# Shaping a minibinder against a helix-turn-helix protein

The starting design is a 79-residue minibinder whose three helices lie against a largely helical surface. Its target is a helix-turn-helix domain-containing protein from a Streptacidiphilus species, possibly a single domain of the full protein.

Target sequence: MRGQLPRTESSPRARYAAAVRQACADGDLPLVRRLFAQASAEVFTLRGLLTREDEIELGRRLTPRYQAGASLLLLAAEIGRSTQYTAKVLRLAGVTIRPAYRPVITVYPVDLDELRRRYEAGASVSGLARRIHYCRESTRKYLLRAGTELRPRPARTPLPSAGDVVDSG

Starting binder: SVFARLSRFLNFLGDRVEELLREGKLKSFADIAEFARDEFRSFMRSVAGEASPAEMREMRRKFRIFAALVFDVEIPEDE

This is the structural model for those sequences.
Amino acid sequence: MRGQLPRTESSPRARYAAAVRQACADGDLPLVRRLFAQASAEVFTLRGLLTREDEIELGRRLTPRYQAGASLLLLAAEIGRSTQYTAKVLRLAGVTIRPAYRPVITVYPVDLDELRRRYEAGASVSGLARRIHYCRESTRKYLLRAGTELRPRPARTPLPSAGDVVDSG
Amino acid sequence: SVFARLSRFLNFLGDRVEELLREGKLKSFADIAEFARDEFRSFMRSVAGEASPAEMREMRRKFRIFAALVFDVEIPEDE
């Protein structure tokens, strides 16, 4: 936190102002200008233009609009920052960020030993996937994590279907 | 944002102070400090319709820090 300025003889603040005063007395105008620019940069150094306290307040200002449905993309554009930064300041204000894409439909605790036992007893990957509400590929990953030796996949044989005939309707 | 405008204002202030010192229109450290405070008041009026009360307070805090660094002036928090 850079909000505290010590008042000792060796303090960075006292030395800085003394340097500005000396540059003015010397008539060193380019140095005066540089010291002003450096002081400006110091005031804004934390997270570009904002301190941590500034970021918290910005997040609080954005909260009502975000909770009313405004997207991160919209809010980011309004403040001239990235969506990642905008999510950060909203989190600092205590907001839970909505998912950026469709959420995982269901996540259950996966009992890996039970999953393996069912598979070894003959259950199909597809049947297990439906039971645990994961896709087939994720279900295979959990079976492998459980140490399961997966059965060979059968050779691809197309199954006949009444709906496979391609004709104009 | 109003804070990006504050950053540009501080750059303008530095340019303007250098120019006025070169022209002999500011002669003392106190003249520079008074000029900077007057310019900041004008800046704050220019953003008053866009900035929330919290943003206004934070801009005053940032300028107070800037002034302490450059002028070694203690400005009361509530001005």
């Amino acid at each position: 936190m850079r909000g505290q300025l010590p008042r000792t003889e060796s303090s960075p603040r006292a030395r800085y102002a003394a340097a500005v005063r000396q540059a003015c007395a010397d008539g060193d105008l380019p140095l005066v200008r540089r010291l002003f620019a450096q002081a400006s940069a110091e005031v804004f150094t934390l997270r570009g233009l904002l301190t941590r306290e500034d970021e918290i307040e910005l997040g609080r200002r954005l909260t009502p609009r975000y909770q009313a449905g405004a997207s991160l993309l919209l809010l980011a554009a309004e403040i001239g920052r990235s969506t990642q930064y905008t999510a950060k300041v909203l989190r600092l204000a205590g907001v839970t960020i909505r998912p950026a894409y469709r959420p995982v439909i269901t996540v259950y605790p996966v009992d890996l030993d039970e999953l393996r036992r069912r598979y070894e007893a003959g259950a199909s990957v597809s049947g297990l996937a439906r039971r645990i509400h994961y896709c087939r590929e994720s279900t295979r990953k959990y079976l492998l994590r459980a140490g399961t030796e997966l059965r060979p996949r059968p050779a691809r044989t197309p199954l006949p279907s009444a709906g496979d005939v391609v004709d104009s309707g | 944002s109003v804070f990006a405008r504050l950053s540009r204002f501080l750059n303008f202030l530095g340019d303007r102070v250098e120019e006025l010192l070169r022209e002999g229109k500011l002669k003392s450290f106190a003249d520079i400090a008074e000029f900077a405070r007057d310019e900041f008041r004008s800046f704050m009026r220019s953003v008053a319709g866009e900035a929330s009360p919290a943003e206004m307070r934070e801009m005053r805090r940032k300028f107070r820090i800037f002034a302490a660094l450059v002028f070694d002036v203690e400005i009361p928090e509530d001005e």

Binder helix 1 sets L6, S7 and L10 against target F44 and V17 against target F36, while N11, D15 and E18 meet target R33. Helix 2 rests F29 on target V20, R21 and C24. Helix 3 gathers F66, V70 and F71 around target F36, and the following loop pairs D72 with target R13.

Every structure and outcome here is a computed prediction, not a laboratory measurement. Each candidate is made from, and compared with, the best design so far, called the reference.

## The helical face around target F36

Candidate 1 combines E18->P and F66->A, and its predicted hold on the target is far looser. In the reference, binder E18 lies against target R33, and F66 covers target F36, A39, S40 and V43. The candidate has no reliable placement. Proline may disrupt helix 1, and alanine may leave a hydrophobic cavity.

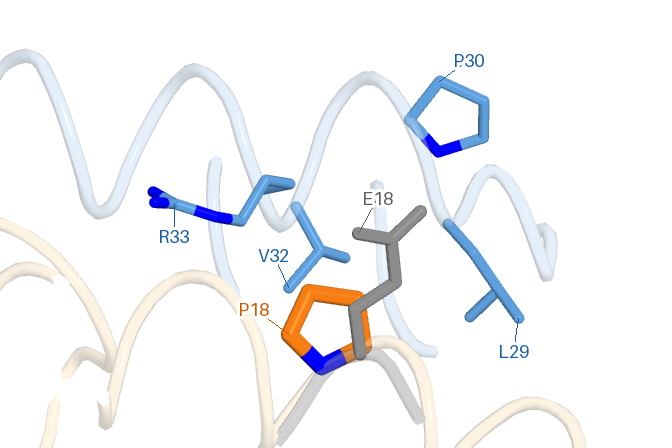
E18->P is overlaid on the reference pose near target L29, P30, V32 and R33, with the old side chain gray, the new one orange and target residues blue. Only one of the repeated predictions is pictured each time, with dashes for its possible hydrogen bonds; the text counts only contacts that most of the models share.

For candidate 2, modelling suggests that E18->W and K62->Y leave affinity far lower. Binder K62 originally touches target V43 and F44 and hydrogen-bonds to the backbone of target V43. Either bulky ring could crowd the interface, but the pose is too uncertain to tell.

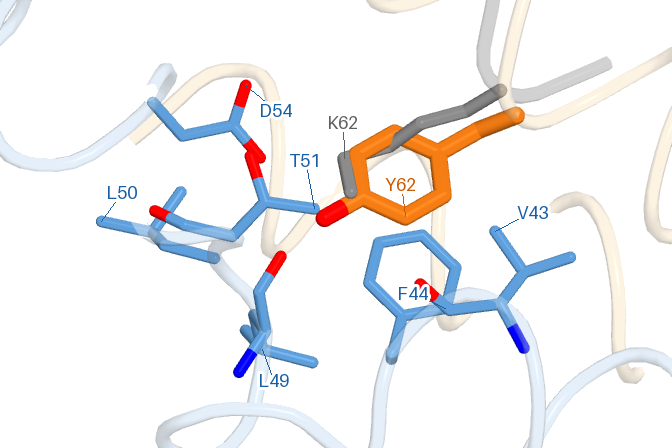
K62->Y is overlaid on the reference pose near target V43, F44 and D54.

With R61->K and V70->R in candidate 3, predicted binding deteriorates sharply, and no dependable pose emerges. In the reference, binder R61 only grazes target E53 and D54, whereas V70 sits against target V20 and F36. Burying arginine's charge there is the likelier problem.

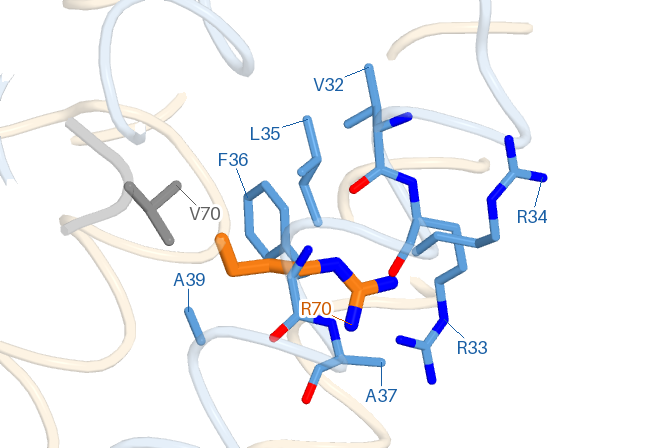
V70->R is overlaid on the reference pose near target L35, F36 and A39.

Swapping in F29->I and V70->F is expected to leave candidate 4 about as good as the reference. Binder F70 adds target L35 and A39 to valine's contacts, while I29 keeps only target C24. Binder L13 gains contact with target F36, and binder F71 loses it. These gains and losses may cancel.

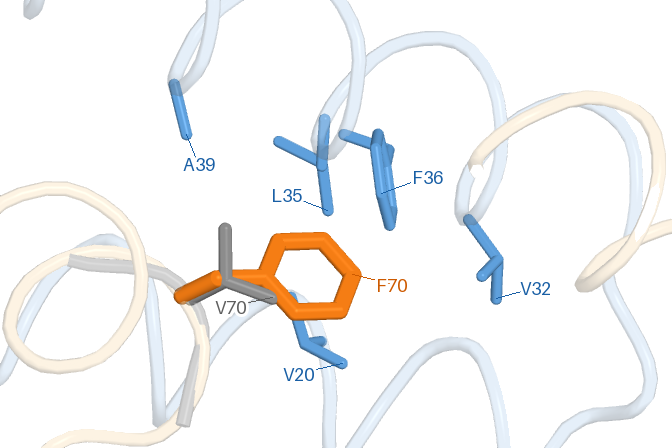
V70->F is shown among target V20, L35, F36 and A39.

In candidate 5, E18->D and D72->S greatly reduce predicted binding. Aspartate shortens the side chain facing target R33, and serine cannot keep the salt bridge to target R13. Without a trustworthy pose, the cause stays open.

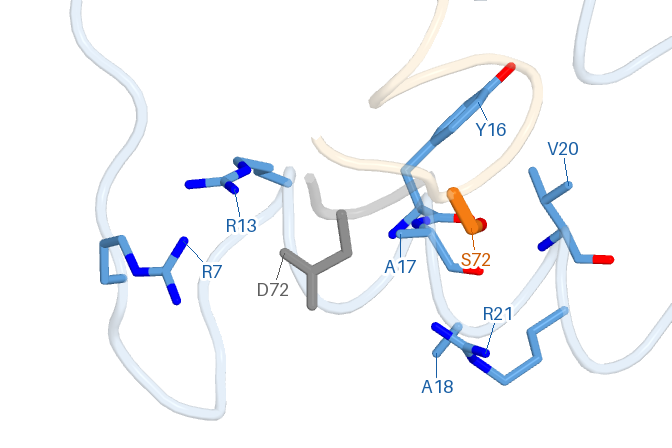
D72->S is overlaid on the reference pose near target R13 and A17.

Candidate 6, with F29->L and V70->L, is predicted to outperform the reference. Binder L29 keeps only target V20, while L70 reaches target Y16, L35 and A39 as well as F36. Binder L21 gains target C24 and V32, and binder I32 gains target F36. The leucines may let the helices settle more snugly. Both are carried forward.

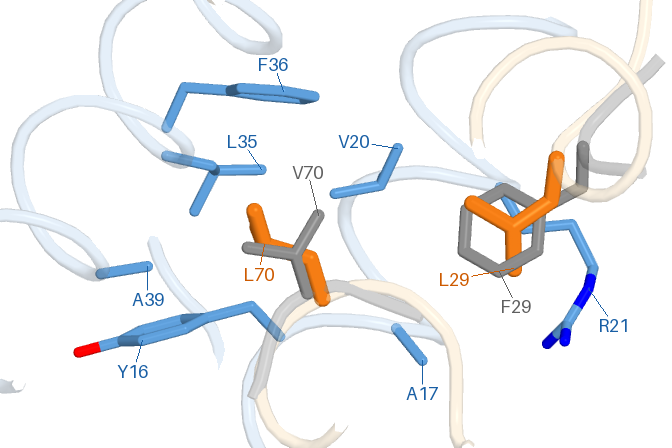
V70->L and F29->L are shown with target Y16, V20, L35, F36 and A39.

## The binder's tail and neighbouring helices

Candidate 7 introduces I32->A and D72->V, and its computed grip is far weaker, with no credible pose. In the reference, binder I32 touches target F36, while D72 pairs with target R13 and touches target A14. Lost hydrophobic bulk or an awkward branched residue in the loop could be responsible.

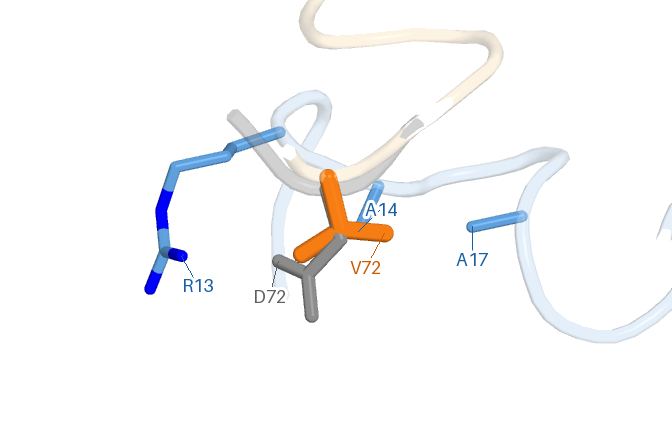
D72->V is overlaid on the reference pose near target R13, A14 and A17.

For candidate 8, modelling suggests that I75->M and E79->D leave affinity about where it was. Neither tail position holds the target steadily before or after, which may explain the indifference. At target R33, binder E18 gains a salt bridge and binder N11 loses a backbone hydrogen bond. Neither replacement is kept.

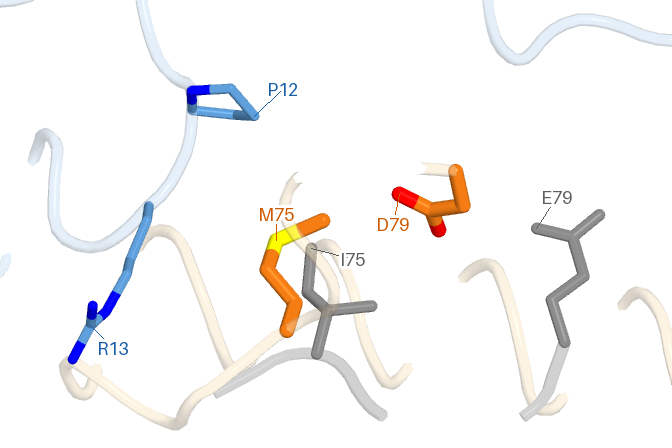
I75->M and E79->D are shown with target P12 and R13.

With D72->G and V73->I in candidate 9, predicted binding improves. Glycine gives up the salt bridge to target R13 and only brushes the surface, so that bridge appears dispensable here. Binder position 73 goes from skimming target R13 to resting on target L5. Glycine's flexibility may help isoleucine reach this hydrophobic partner. Both replacements enter the reference.

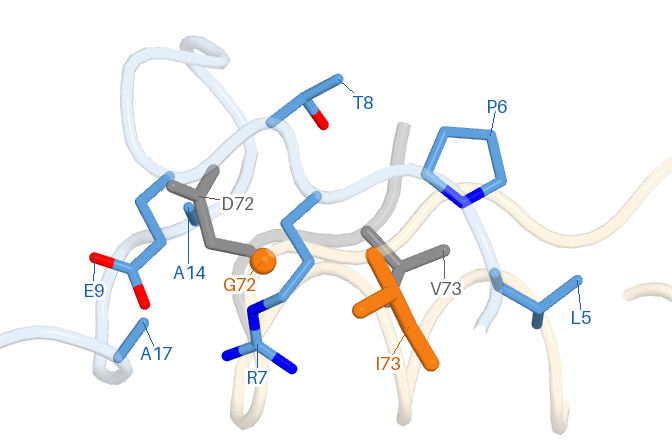
D72->G and V73->I are shown near target L5, R7, T8 and A14.

Swapping in A30->E and A68->V is expected to make candidate 10 a stronger binder. Binder A30 has no stable partner, but E30 forms a salt bridge with target R21. Binder V68 leans on target R13, which alanine scarcely reaches. Together these gains apparently outweigh losing binder E18's contact with target L29 and binder L69's backbone hydrogen bond to target R13. Both replacements are retained.

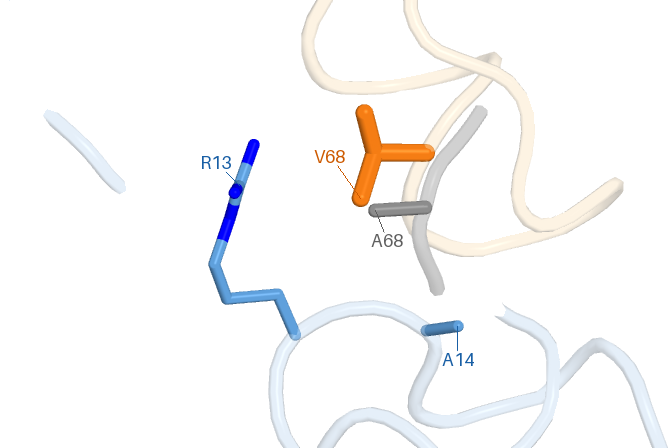
A68->V is shown beside target R13 and A14.

## Helix 3 and the charged rim

In candidate 11, E58->Q and R61->N scarcely alter predicted binding. Binder position 58 makes no lasting contact either way. Asparagine removes binder R61's salt bridge to target D54, and binder L21 loses target C24. The bridge seems to contribute little, perhaps because water competes for its charges. The reference stands.

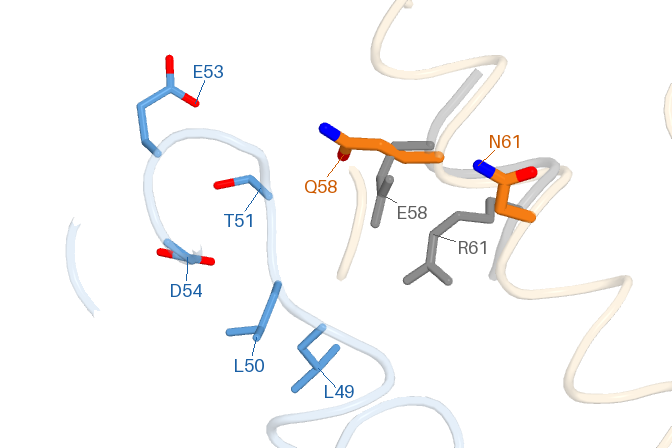
R61->N and E58->Q are shown near target L49, E53 and D54.

Candidate 12, with R22->I and R61->I, is predicted to underperform the reference. Binder I22 still touches target L29, while I61 forfeits the bridge to target D54, a loss candidate 11 tolerates. Binder N11 loses its hydrogen bond to target R33, but contacts appear with target L5, R7 and T8. These mixed changes do not clearly explain the decline.

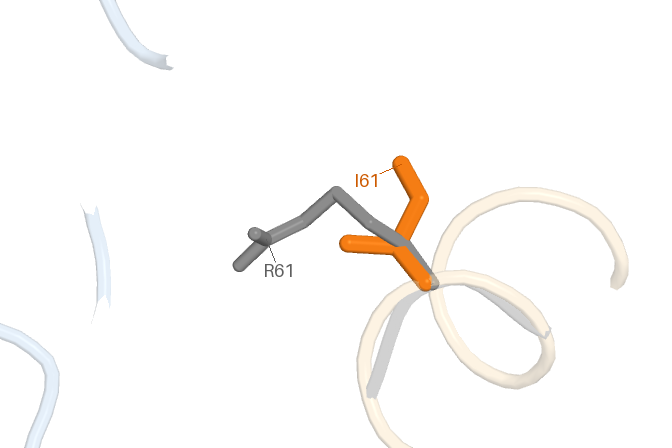
R61->I is shown with no target residue close enough to draw.

Candidate 13 carries E30->W and K62->I, and its modelled hold is far looser. Binder W30 trades the bridge to target R21 for contact with target R2 and L5, while I62 stays on target V43 and F44. The binder shifts, and its N11 and D15 lose their polar links to target R33. This displacement may cost more than tryptophan's new contacts supply.

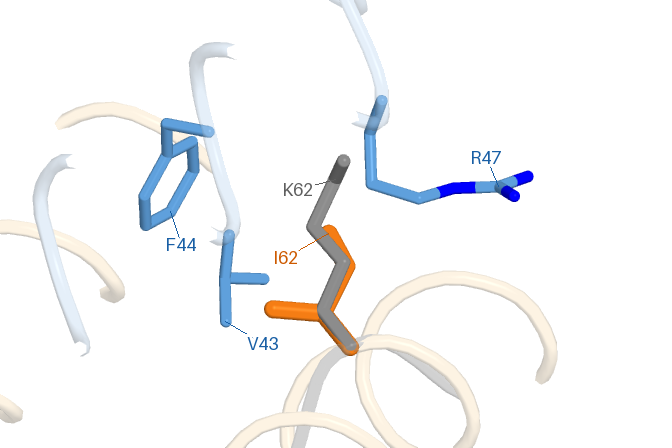
K62->I is shown beside target V43, F44 and R47.

## Around target Y16, R21 and F36

For candidate 14, modelling suggests that E30->H and L69->F lower affinity. Binder F69 preserves leucine's backbone hydrogen bonds to target Y16 and A17 and adds contact with target R15, A39 and V43. However, binder H30 and L29 both lack contact with target R21. Broader packing apparently fails to compensate, though the larger ring could also carry a cost.

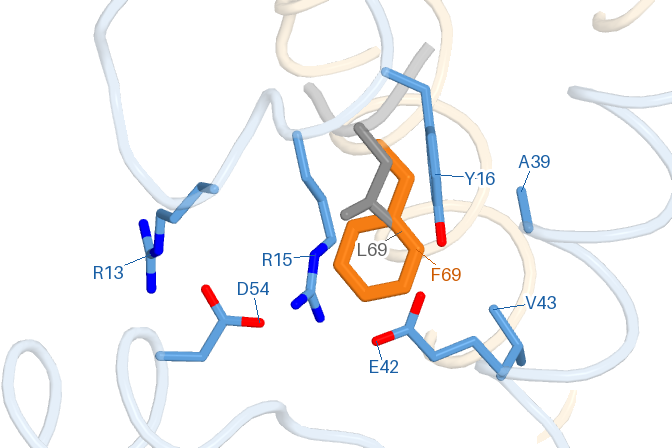
L69->F is shown among target R15, Y16, A39, E42 and V43.

With D15->E and L69->D in candidate 15, predicted binding deteriorates severely. Binder E15 touches target R33 without aspartate's salt bridge. Binder D69 abandons target Y16, A17 and E42 for a backbone hydrogen bond to target A14, and the pose moves. Placing a charge where leucine lay, near acidic target E42, is plausibly unfavorable.

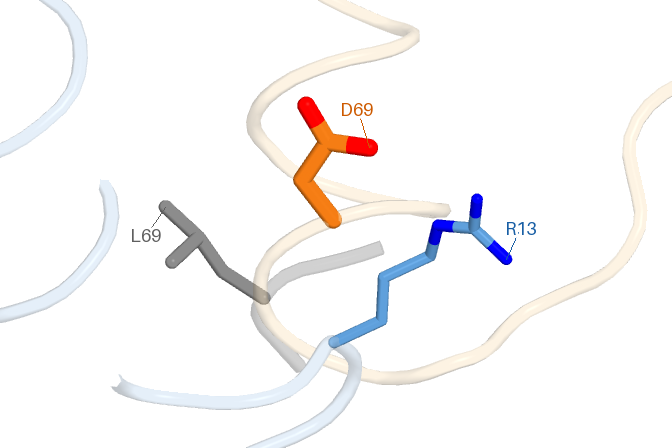
L69->D is shown with target R13.

Swapping in L10->Y and L29->H is expected to leave candidate 16 a weaker binder. Binder Y10 keeps target S40 and adds target F44. Binder H29 retains leucine's partners, touches target A17 and hydrogen-bonds to target E9 and R21. Yet binder S7, N11 and L21 lose target F44, R33 and C24, respectively. The new bonds may not repay those losses and the cost of stripping water from histidine.

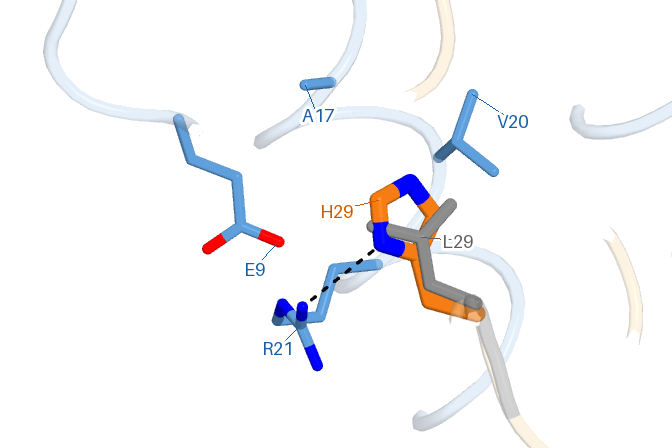
L29->H is shown among target E9, A17, V20 and R21.

In candidate 17, F3->N and V17->K greatly reduce predicted binding and leave the placement unresolved. In the reference, binder F3 only skims target F44, whereas V17 rests on target F36. Lysine's charge in that hydrophobic cluster is the more probable cause, although the replacements are not tested separately.

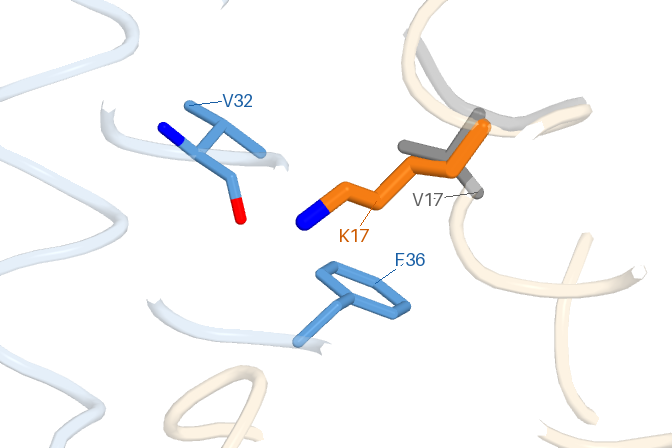
V17->K is overlaid on the reference pose near target V32 and F36.

## The whole interface

Candidate 10 is the best design overall, with a confidently modelled interface and far better predicted binding than the start. It carries F29->L, A30->E, A68->V, V70->L, D72->G and V73->I.

Final binder: SVFARLSRFLNFLGDRVEELLREGKLKSLEDIAEFARDEFRSFMRSVAGEASPAEMREMRRKFRIFAVLLFGIEIPEDE

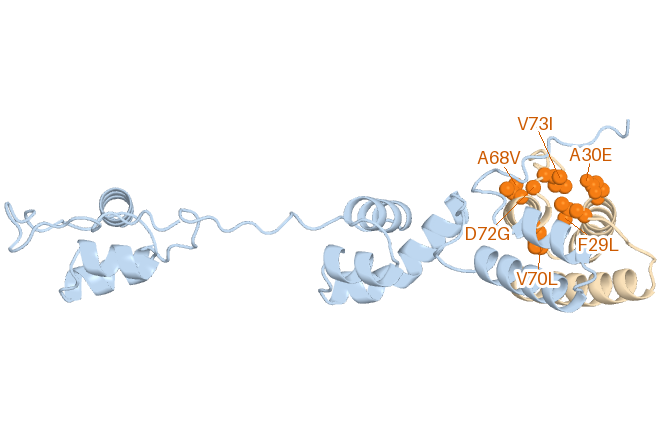
The final complex shows the target in pale blue, the binder in pale orange and side chains that differ from the start as orange spheres.

The predictions favor a hydrophobic cluster around target F36, supplied by binder L13, V17, I32, F66, L70 and F71. Flanking it, binder L6, S7 and K62 cover target F44, and leucines at binder positions 21, 29 and 69 meet target V32, V20 and Y16, respectively.

At the rim, they favor acidic binder D15 and E30 opposite target R33 and R21, with backbone hydrogen bonds involving binder N11 and L69. Valine at binder position 68 and a glycine-isoleucine pair at 72 and 73 also suit the models, while positions 58, 61, 75 and 79 appear less demanding.

The predictions disfavor charges at binder positions 17, 69 and 70, alanine at 32 or 66, aromatic rings at 30, and replacing E18 with proline, tryptophan or aspartate. Because every replacement is tested alongside another, these single-position preferences remain inferences.